Designing a minibinder against a beta-hydroxyacyl-ACP dehydratase

How does a small helical protein grip a surface where nonpolar side chains, charged groups and exposed backbone lie side by side? Burying nonpolar atoms generally pays, but polar groups that lose their water need new partners. That is the problem posed by our target, a beta-hydroxyacyl-ACP dehydratase from Actinomycetes. All the structures and binding outcomes here are computed, not measured.

The target's sequence is: MRLEHAELRALLPHRYPMLLLDRVEAVEPGVSLEAVKTVTGCEPCYRGIAEGEPADRYAYPASLLIESFGQGAAVLWLLSRRPGTAGLPMFTAARECVLLRPAYPGDVIRHRVRLDQVVDGAAFASGSSWIGDDKVAEFGSMMAVVRPVDAIARAS

Our 90-residue minibinder starts as: MENIVEELKKSMEYLMEIIIEFIPDMGGKGLEFISLEVDALFDIYISMLKDFSGDDDEELEEVYEEFEEQREELHEHLDEKIEKNKKKKK

Folding the sequences together gives this model.
């Protein structure tokens, strides 16, 4: 199963500049997901960088990478939940995470996400992020609290 | 360790710039969702630093204080905009 960007907008409440997934390539509900974030030279985080700055100034911020992965995990949860279950997982804790190298403009980041456990009011996910065959991050365990978002999401 | 701390500090600065700059372009009532998302993201950063260094690293106390100041500043911007939107609504 694939989700194009329009379907992601229907599923997630996030909007520009904080919707950090382009599409979902594959989903096995209850198990795993692969999501894509393309890093461009037009990212909001690159606004206002002075001329002459070295190449490493254009590293994609770790915070946005982590959030992008978390949005992939949220999509997986939303597609794996029982019909009629409300809420959105908001990740508030992380353990055994490793940032191996940054992404740069032109890179296509692929998040490989696993849904490890779902309990009442909480979810646990893990996985890794890749550029081609190079692992750029590893997420050992991320815990989410499931929150009601219907009223907030309708305000967009 | 020091590189990871510096990376997370820099990343949070970028996040603040992005959110603050684009608050006017966000869906007006969606700002409350962003407020919750900001808290979750700061919690993730603190969780990662504690996992990396342990809970009792005294050097990281200054980093935690800086993050809390940044969180408060960001919320002041978000709350001001949310309040303006509520008054305009009725």
């Amino acid at each position: 199963m694939r989700l194009e960007h329009a379907e992601l907008r229907a599923l997630l409440p996030h909007r520009y500049p904080m919707l950090l997934l382009d599409r979902v390539e594959a989903v096995e509900p209850g198990v795993s997901l692969e999501a894509v974030k393309t890093v461009t030279g037009c990212e909001p985080c690159y606004r206002g960088i002075a001329e002459g700055e070295p190449a490493d100034r254009y590293a994609y911020p770790a915070s946005l990478l982590i959030e992008s992965f978390g949005q992939g995990a949220a999509v997986l949860w939303l597609l794996s939940r029982r019909p009629g279950t409300a809420g959105l997982p908001m990740f508030t804790a992380a353990r055994e995470c490793v940032l191996l190298r940054p992404a740069y403009p032109g890179d296509v980041i692929r998040h490989r996400v696993r849904l490890d456990q779902v309990v009442d009011g909480a979810a646990f996910a893990s996985g890794s992020s890749w550029i081609g065959d190079d692992k750029v991050a590893e997420f050992g365990s991320m815990m989410a609290v499931v929150r009601p978002v219907d009223a907030i999401a309708r305000a967009s | 360790m020091e590189n990871i701390v510096e990376e997370l500090k820099k990343s949070m600065e970028y996040l603040m710039e992005i959110i603050i700059e684009f608050i006017p372009d966000m869906g007006g009532k969606g700002l409350e969702f962003i407020s919750l998302e900001v808290d979750a993201l700061f919690d993730i950063y603190i969780s990662m630093l504690k996992d990396f260094s342990g809970d009792d690293d005294e050097e990281l106390e200054e980093v935690y204080e800086e993050f809390e100041e940044q969180r408060e500043e960001l919320h002041e911007h978000l709350d001001e905009k949310i309040e303006k939107n509520k008054k305009k609504k009725k």

Each trial mutates the best design so far, the current lead, and is compared with it. Mutations are always in the binder.

Here is the call for Lys29Asp: predicted binding is flat. Neither side chain at this position in the binder's second helix keeps a steady contact with the target, which may be why reversing the charge matters so little. We keep the starting design.

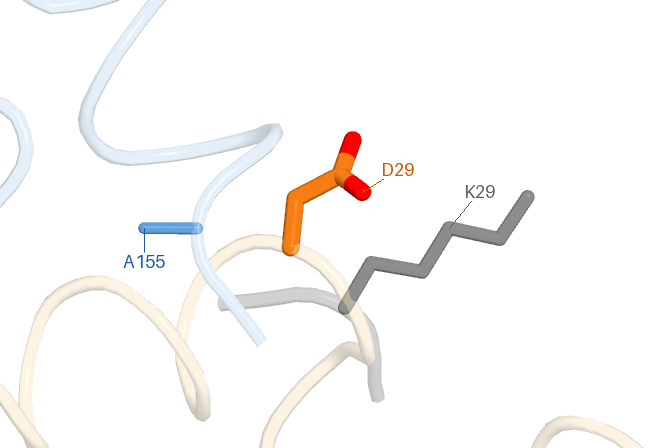
Lys29Asp is shown with target Ala155, with the old side chain gray, the new one orange and the target blue. Throughout, dashed lines are the polar contacts of just the one model drawn; the discussion ignores those that don't recur across predictions.

Looking at Leu15Ile, the predicted verdict is neutral. In the binder's first helix, leucine rests against target Met18, and isoleucine also reaches Ser63 and Leu64. The added contacts bring no evident benefit, so leucine stays.

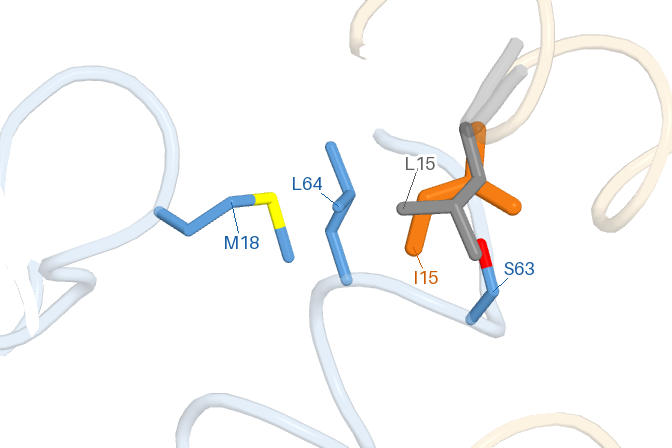
Leu15Ile is shown with target Met18, Ser63 and Leu64.

With Ser11Phe, modelled binding persists unchanged. This first-helix serine touches target Pro61 and hydrogen-bonds with Ala62 and Ser63, whereas phenylalanine only leans on Ser63. Binder Tyr14 also shifts from target Arg57 and Pro61 to Pro44 and Cys45. New packing may offset the lost hydrogen bonds, and the lead stands.

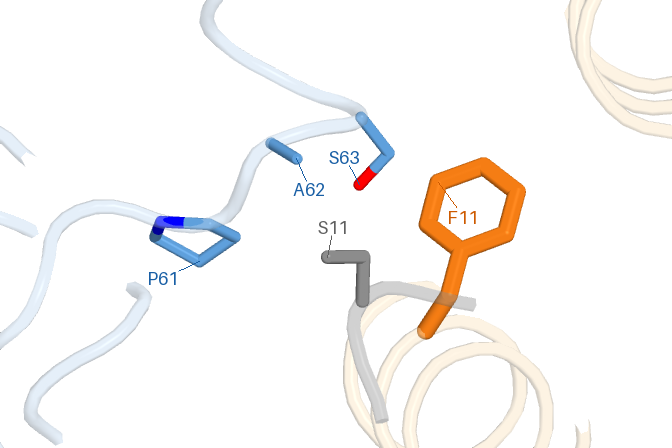
Ser11Phe is shown with target Pro61, Ala62 and Ser63.

The call for Ala40Ile/Asp51Ala is that predicted binding is sharply down. In the second helix, Ala40 grazes target Phe91 and Thr92, while Asp51 meets target Arg95 and hydrogen-bonds to the Glu96 backbone. The variant cannot be placed reliably, so crowding at 40 and a lost polar anchor at 51 are only possibilities. We discard both mutations.

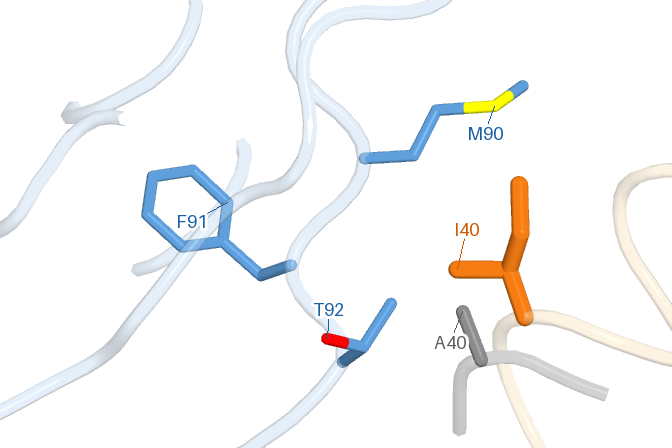
Ala40Ile is shown with target Met90, Phe91 and Thr92.

For Glu21Asp, the computed verdict is neutral. The first-helix glutamate forms a salt bridge with target Arg47, which the shorter aspartate scarcely reaches. That bridge seems dispensable, though we retain Glu21.

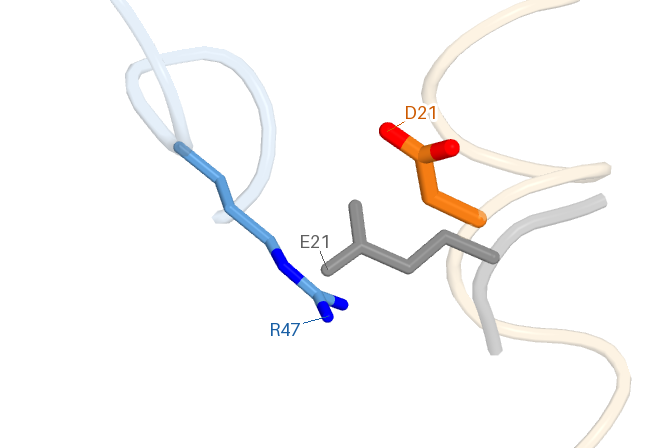
Glu21Asp is shown with target Arg47.

With Leu36Ser, expected binding deteriorates. This second-helix leucine lies against target Met90, and a small polar serine would probably leave that greasy side chain uncovered. The variant's placement is uncertain, so this is an inference. Leucine stays.

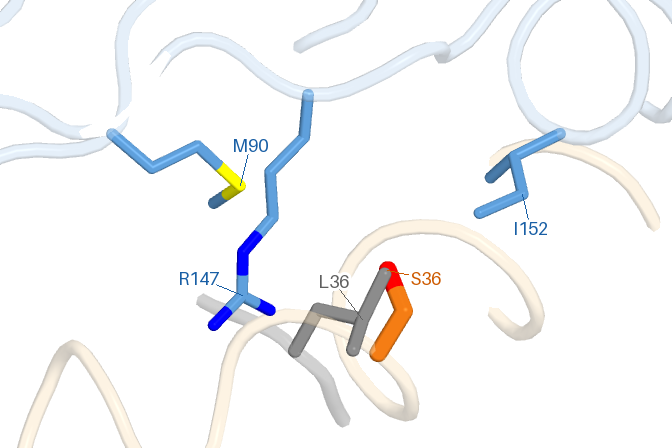
Leu36Ser, laid onto the earlier design's pose, is shown with target Met90, Arg147 and Ile152.

Here is the call for Asp43Glu/Ser47Gly: predicted binding is down. Along the second helix, Asp43 touches target Thr92, and Ser47 touches target Ala93 and hydrogen-bonds to the Ala94 backbone. Glycine has no hydroxyl and tends to loosen helices, but with paired mutations and no dependable model of the complex, we cannot assign blame. Neither is kept.

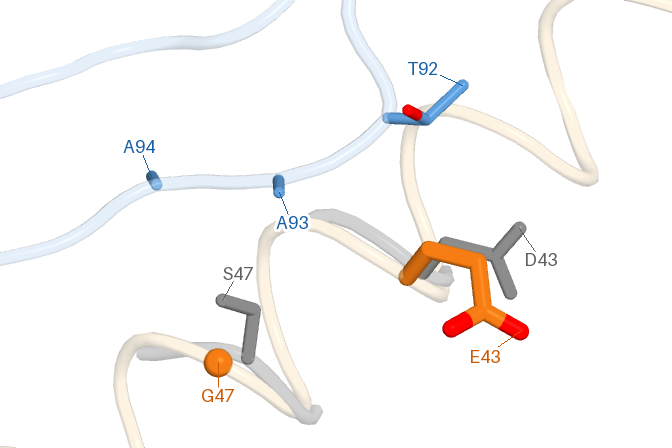
Asp43Glu/Ser47Gly is shown with target Thr92, Ala93 and Ala94.

Looking at Ser11Trp, the modelled verdict is neutral. Tryptophan trades serine's hydrogen bonds for packing against target Ser63 and Leu64, and binder Tyr14 shifts just as it does with phenylalanine. The position appears to tolerate bulk without rewarding it, so serine remains.

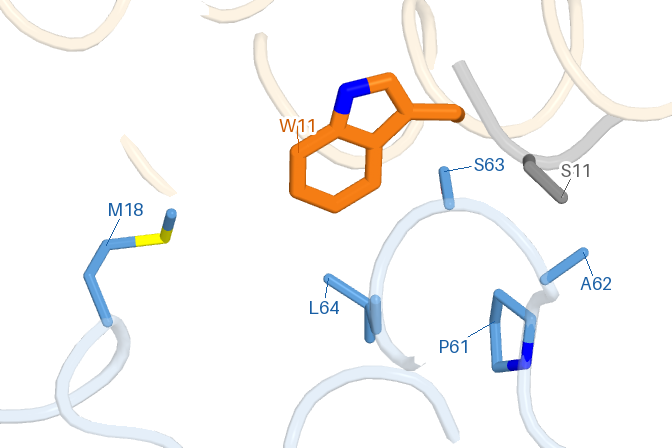
Ser11Trp is shown with target Met18, Pro61, Ala62, Ser63 and Leu64.

With Tyr45Gln, predicted binding improves greatly. The second-helix tyrosine hydrogen-bonds to both the side chain and the backbone of target Ser63, while glutamine simply rests against that residue. Some first-helix packing is lost too, so the contacts do not explain the gain. Perhaps a slimmer, flexible polar side chain fits beside this target helix more easily than a rigid ring. This becomes the current lead.

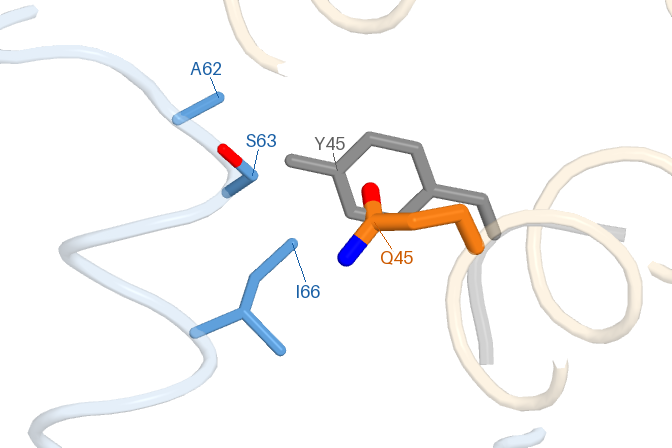
Tyr45Gln is shown with target Ala62, Ser63 and Ile66.

The call for Ile19Leu/Met48Ile is that computed binding is up. In the first helix, Ile19 has no lasting contact, but leucine reaches target Met18. In the second, Ile48 keeps methionine's contact with target Ile66 and adds Ala94 and Cys97. Elsewhere, binder Leu36 picks up target Ile152. Either mutation could help by fitting nonpolar surfaces together more closely, and both go forward.

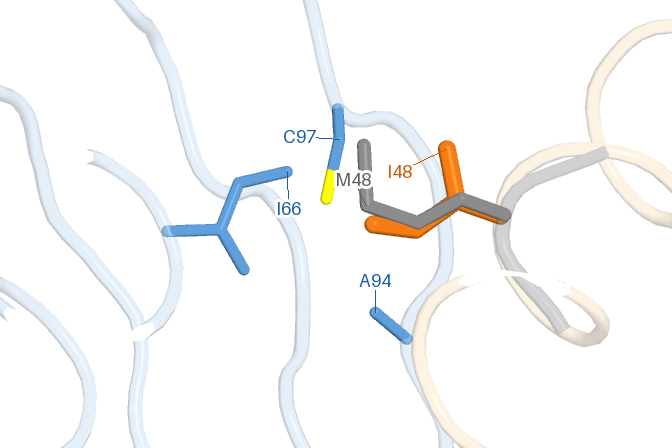
Met48Ile is shown with target Ile66, Ala94 and Cys97.

For Lys29Asp/Ile44Leu, the predicted verdict is unfavorable. In this lead, Lys29 touches target Pro13, near the like charge of Arg15, while aspartate only brushes the target's C-terminal tail. Ile44, in the second helix, lies along the target strand from Phe91 to Ala94, with a backbone-to-backbone hydrogen bond to Thr92. Leucine adds target Ile66 and Met142 but loses that bond. Since Lys29Asp alone is neutral in the starting design, suspicion falls on the leucine. We keep neither.

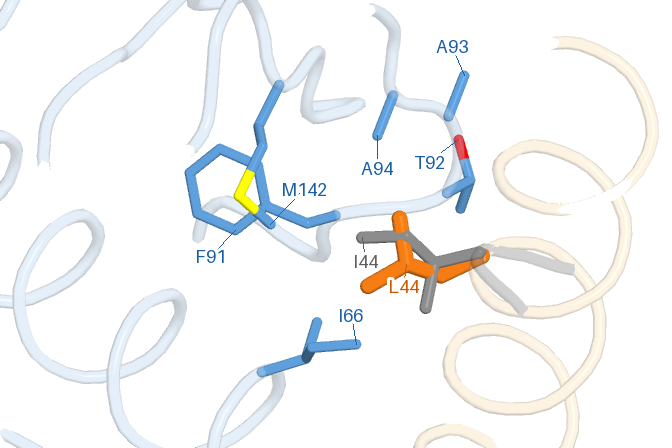
Ile44Leu is shown with target Ile66, Phe91 through Ala94, and Met142.

With Glu32Gln, expected binding is essentially unchanged. The second-helix glutamate has no regular partner, and glutamine only skims target Arg154. This charge seems peripheral, and the lead stands.

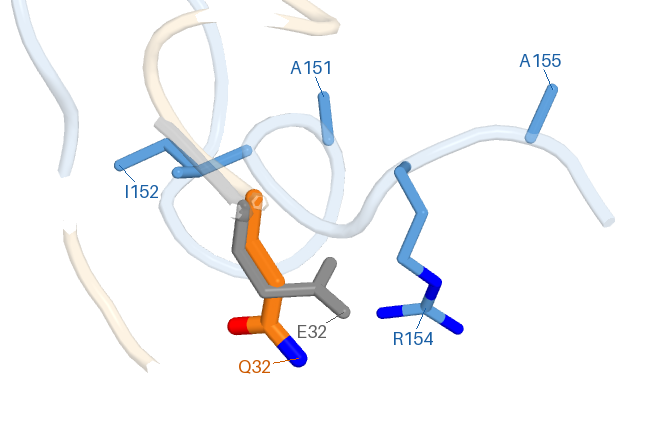
Glu32Gln is shown with target Ala151, Ile152, Arg154 and Ala155.

Here is the call for Gly30Lys/Glu37Lys: predicted binding is up. Both sit in the second helix. Glu37 holds a negative charge close to target Glu67, and lysine turns that repulsion into a salt bridge. Meanwhile Lys30 settles against target Arg15, which glycine hardly meets, and may also steady the helix. The charge reversal is an attractive explanation, but neither mutation is tested alone. Both join the current lead.

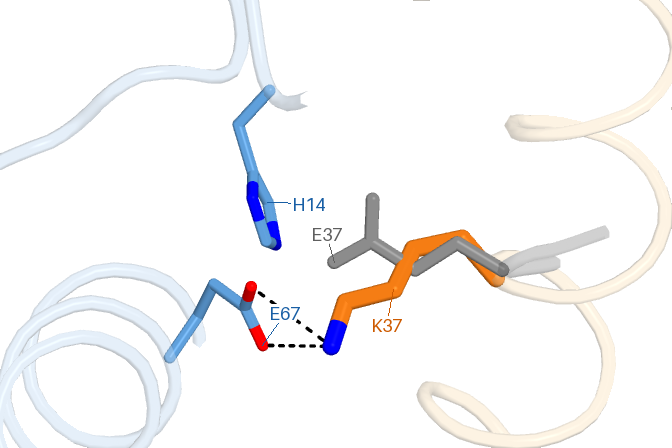
Glu37Lys is shown with target His14 and Glu67.

Looking at Leu8Val/Lys81His, the modelled verdict is unfavorable. In the first helix, Leu8 lightly touches target Ala62, Ser63 and Ile66, and the shorter valine loses hold of them. Position 81, in the third helix, has no steady target contact either way. The lead's Gln45 by now hydrogen-bonds to target Ser63, and that bond disappears, so Leu8 may support the neighboring interface. Both mutations are dropped.

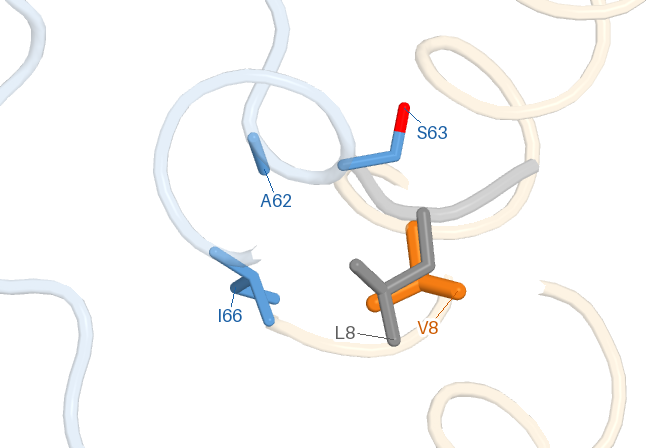
Leu8Val is shown with target Ala62, Ser63 and Ile66.

With Ile18Asn, computed binding deteriorates. This first-helix isoleucine covers target Pro17, Pro44 and Cys45, whereas asparagine makes only glancing contact with Pro44, Cys45 and Arg47. Binder Gln45 again loses its hydrogen bond. A polar amide probably suits this nonpolar patch poorly, and isoleucine stays.

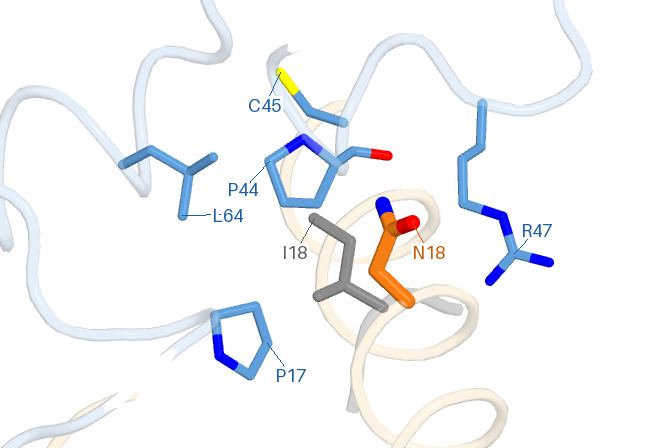
Ile18Asn is shown with target Pro17, Pro44, Cys45, Arg47 and Leu64.

The call for Leu8Val/Lys29Asp is that predicted binding is down. Aspartate gives up lysine's faint touch on target Ala153, valine again loses leucine's light contacts, and the bond from binder Gln45 to target Ser63 goes. Two unfavorable pairs now share Leu8Val, which makes it the likelier cause. The lead is unchanged.

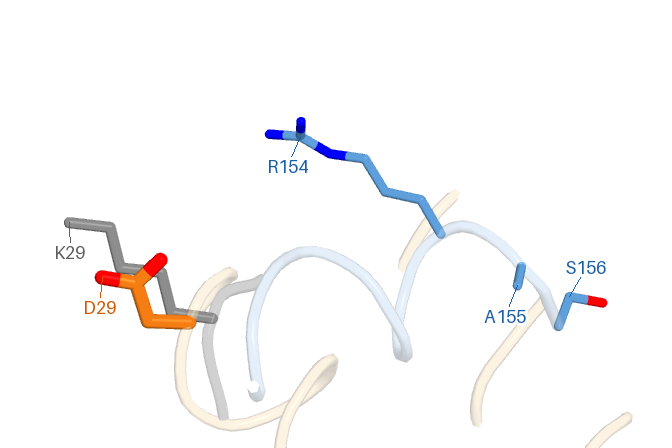
Lys29Asp is shown with target Arg154, Ala155 and Ser156.

For Lys29Asp/Ile44Leu, now made on the newer lead, the predicted verdict is unfavorable. Aspartate loses touch with target Ala153. Leucine gains target Met142 but gives up Ala94 and the backbone bond to Thr92, and binder Asp51 loses a salt bridge to target Arg95. The repeat suggests that isoleucine, branched close to the backbone, seats the helix better against this strand. Neither mutation is kept.

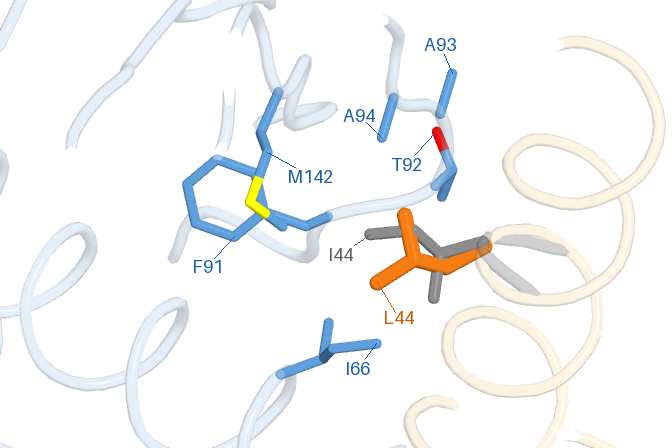
Ile44Leu is shown with target Ile66, Phe91 through Ala94, and Met142.

With Ile4Met/Lys29Asp, modelled binding persists unchanged. Early in the first helix, methionine meets target Leu99 just as isoleucine does, and aspartate rests on target Ala153, which lysine only grazes. The bridge from binder Asp51 to target Arg95 is lost here too, so its loss alone probably does not explain the previous result. The lead stands.

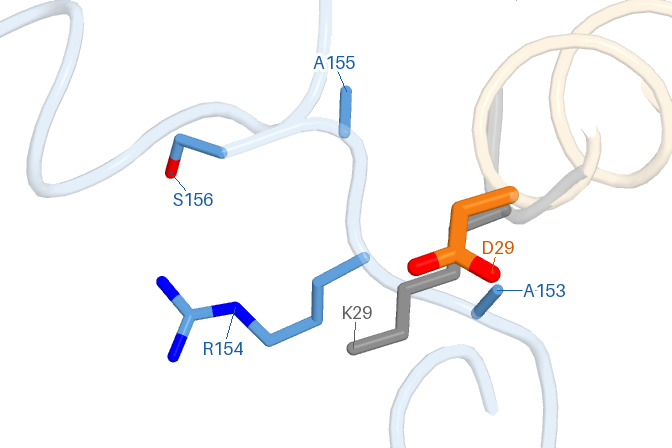
Lys29Asp is shown with target Ala153, Arg154, Ala155 and Ser156.

The best design overall therefore carries Ile19Leu/Gly30Lys/Glu37Lys/Tyr45Gln/Met48Ile. It is predicted to bind far better than the start, with a confidently modelled interface.

Its sequence is: MENIVEELKKSMEYLMEILIEFIPDMGGKKLEFISLKVDALFDIQISILKDFSGDDDEELEEVYEEFEEQREELHEHLDEKIEKNKKKKK

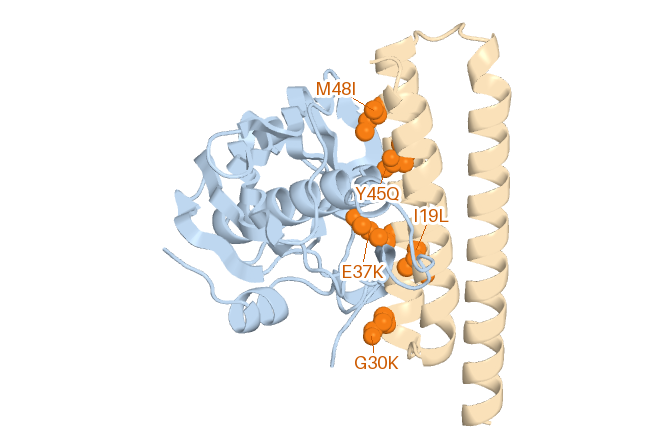
The final complex is shown with the target pale blue, the binder pale orange and the side chains that differ from the start as orange spheres.

So what does this target want? The predictions favor two helices that lay nonpolar side chains over its nonpolar patches. In the first, Ile18 covers target Pro17, Pro44 and Cys45, Leu15 and Leu19 meet target Met18, and the untested Phe22 meets target Tyr16 and Pro17. In the second, Leu36 and the untested Phe33 cover target Met90, Ile44 follows the target strand around Thr92, and Ile48 meets target Ile66 and Ala94.

Among polar positions, the clearest predicted preference is for glutamine over tyrosine at 45, beside target Ser63. Paired mutations also favor lysines at 30 and 37, the latter facing target Glu67, and argue for keeping small Ala40 and polar Asp43, Ser47 and Asp51 along the target strand. Binder positions 4, 11, 15, 21, 29 and 32 appear tolerant of the substitutions tried. What the predictions advise against is a short polar side chain at 18 or 36 and, less certainly, valine at 8 or leucine at 44.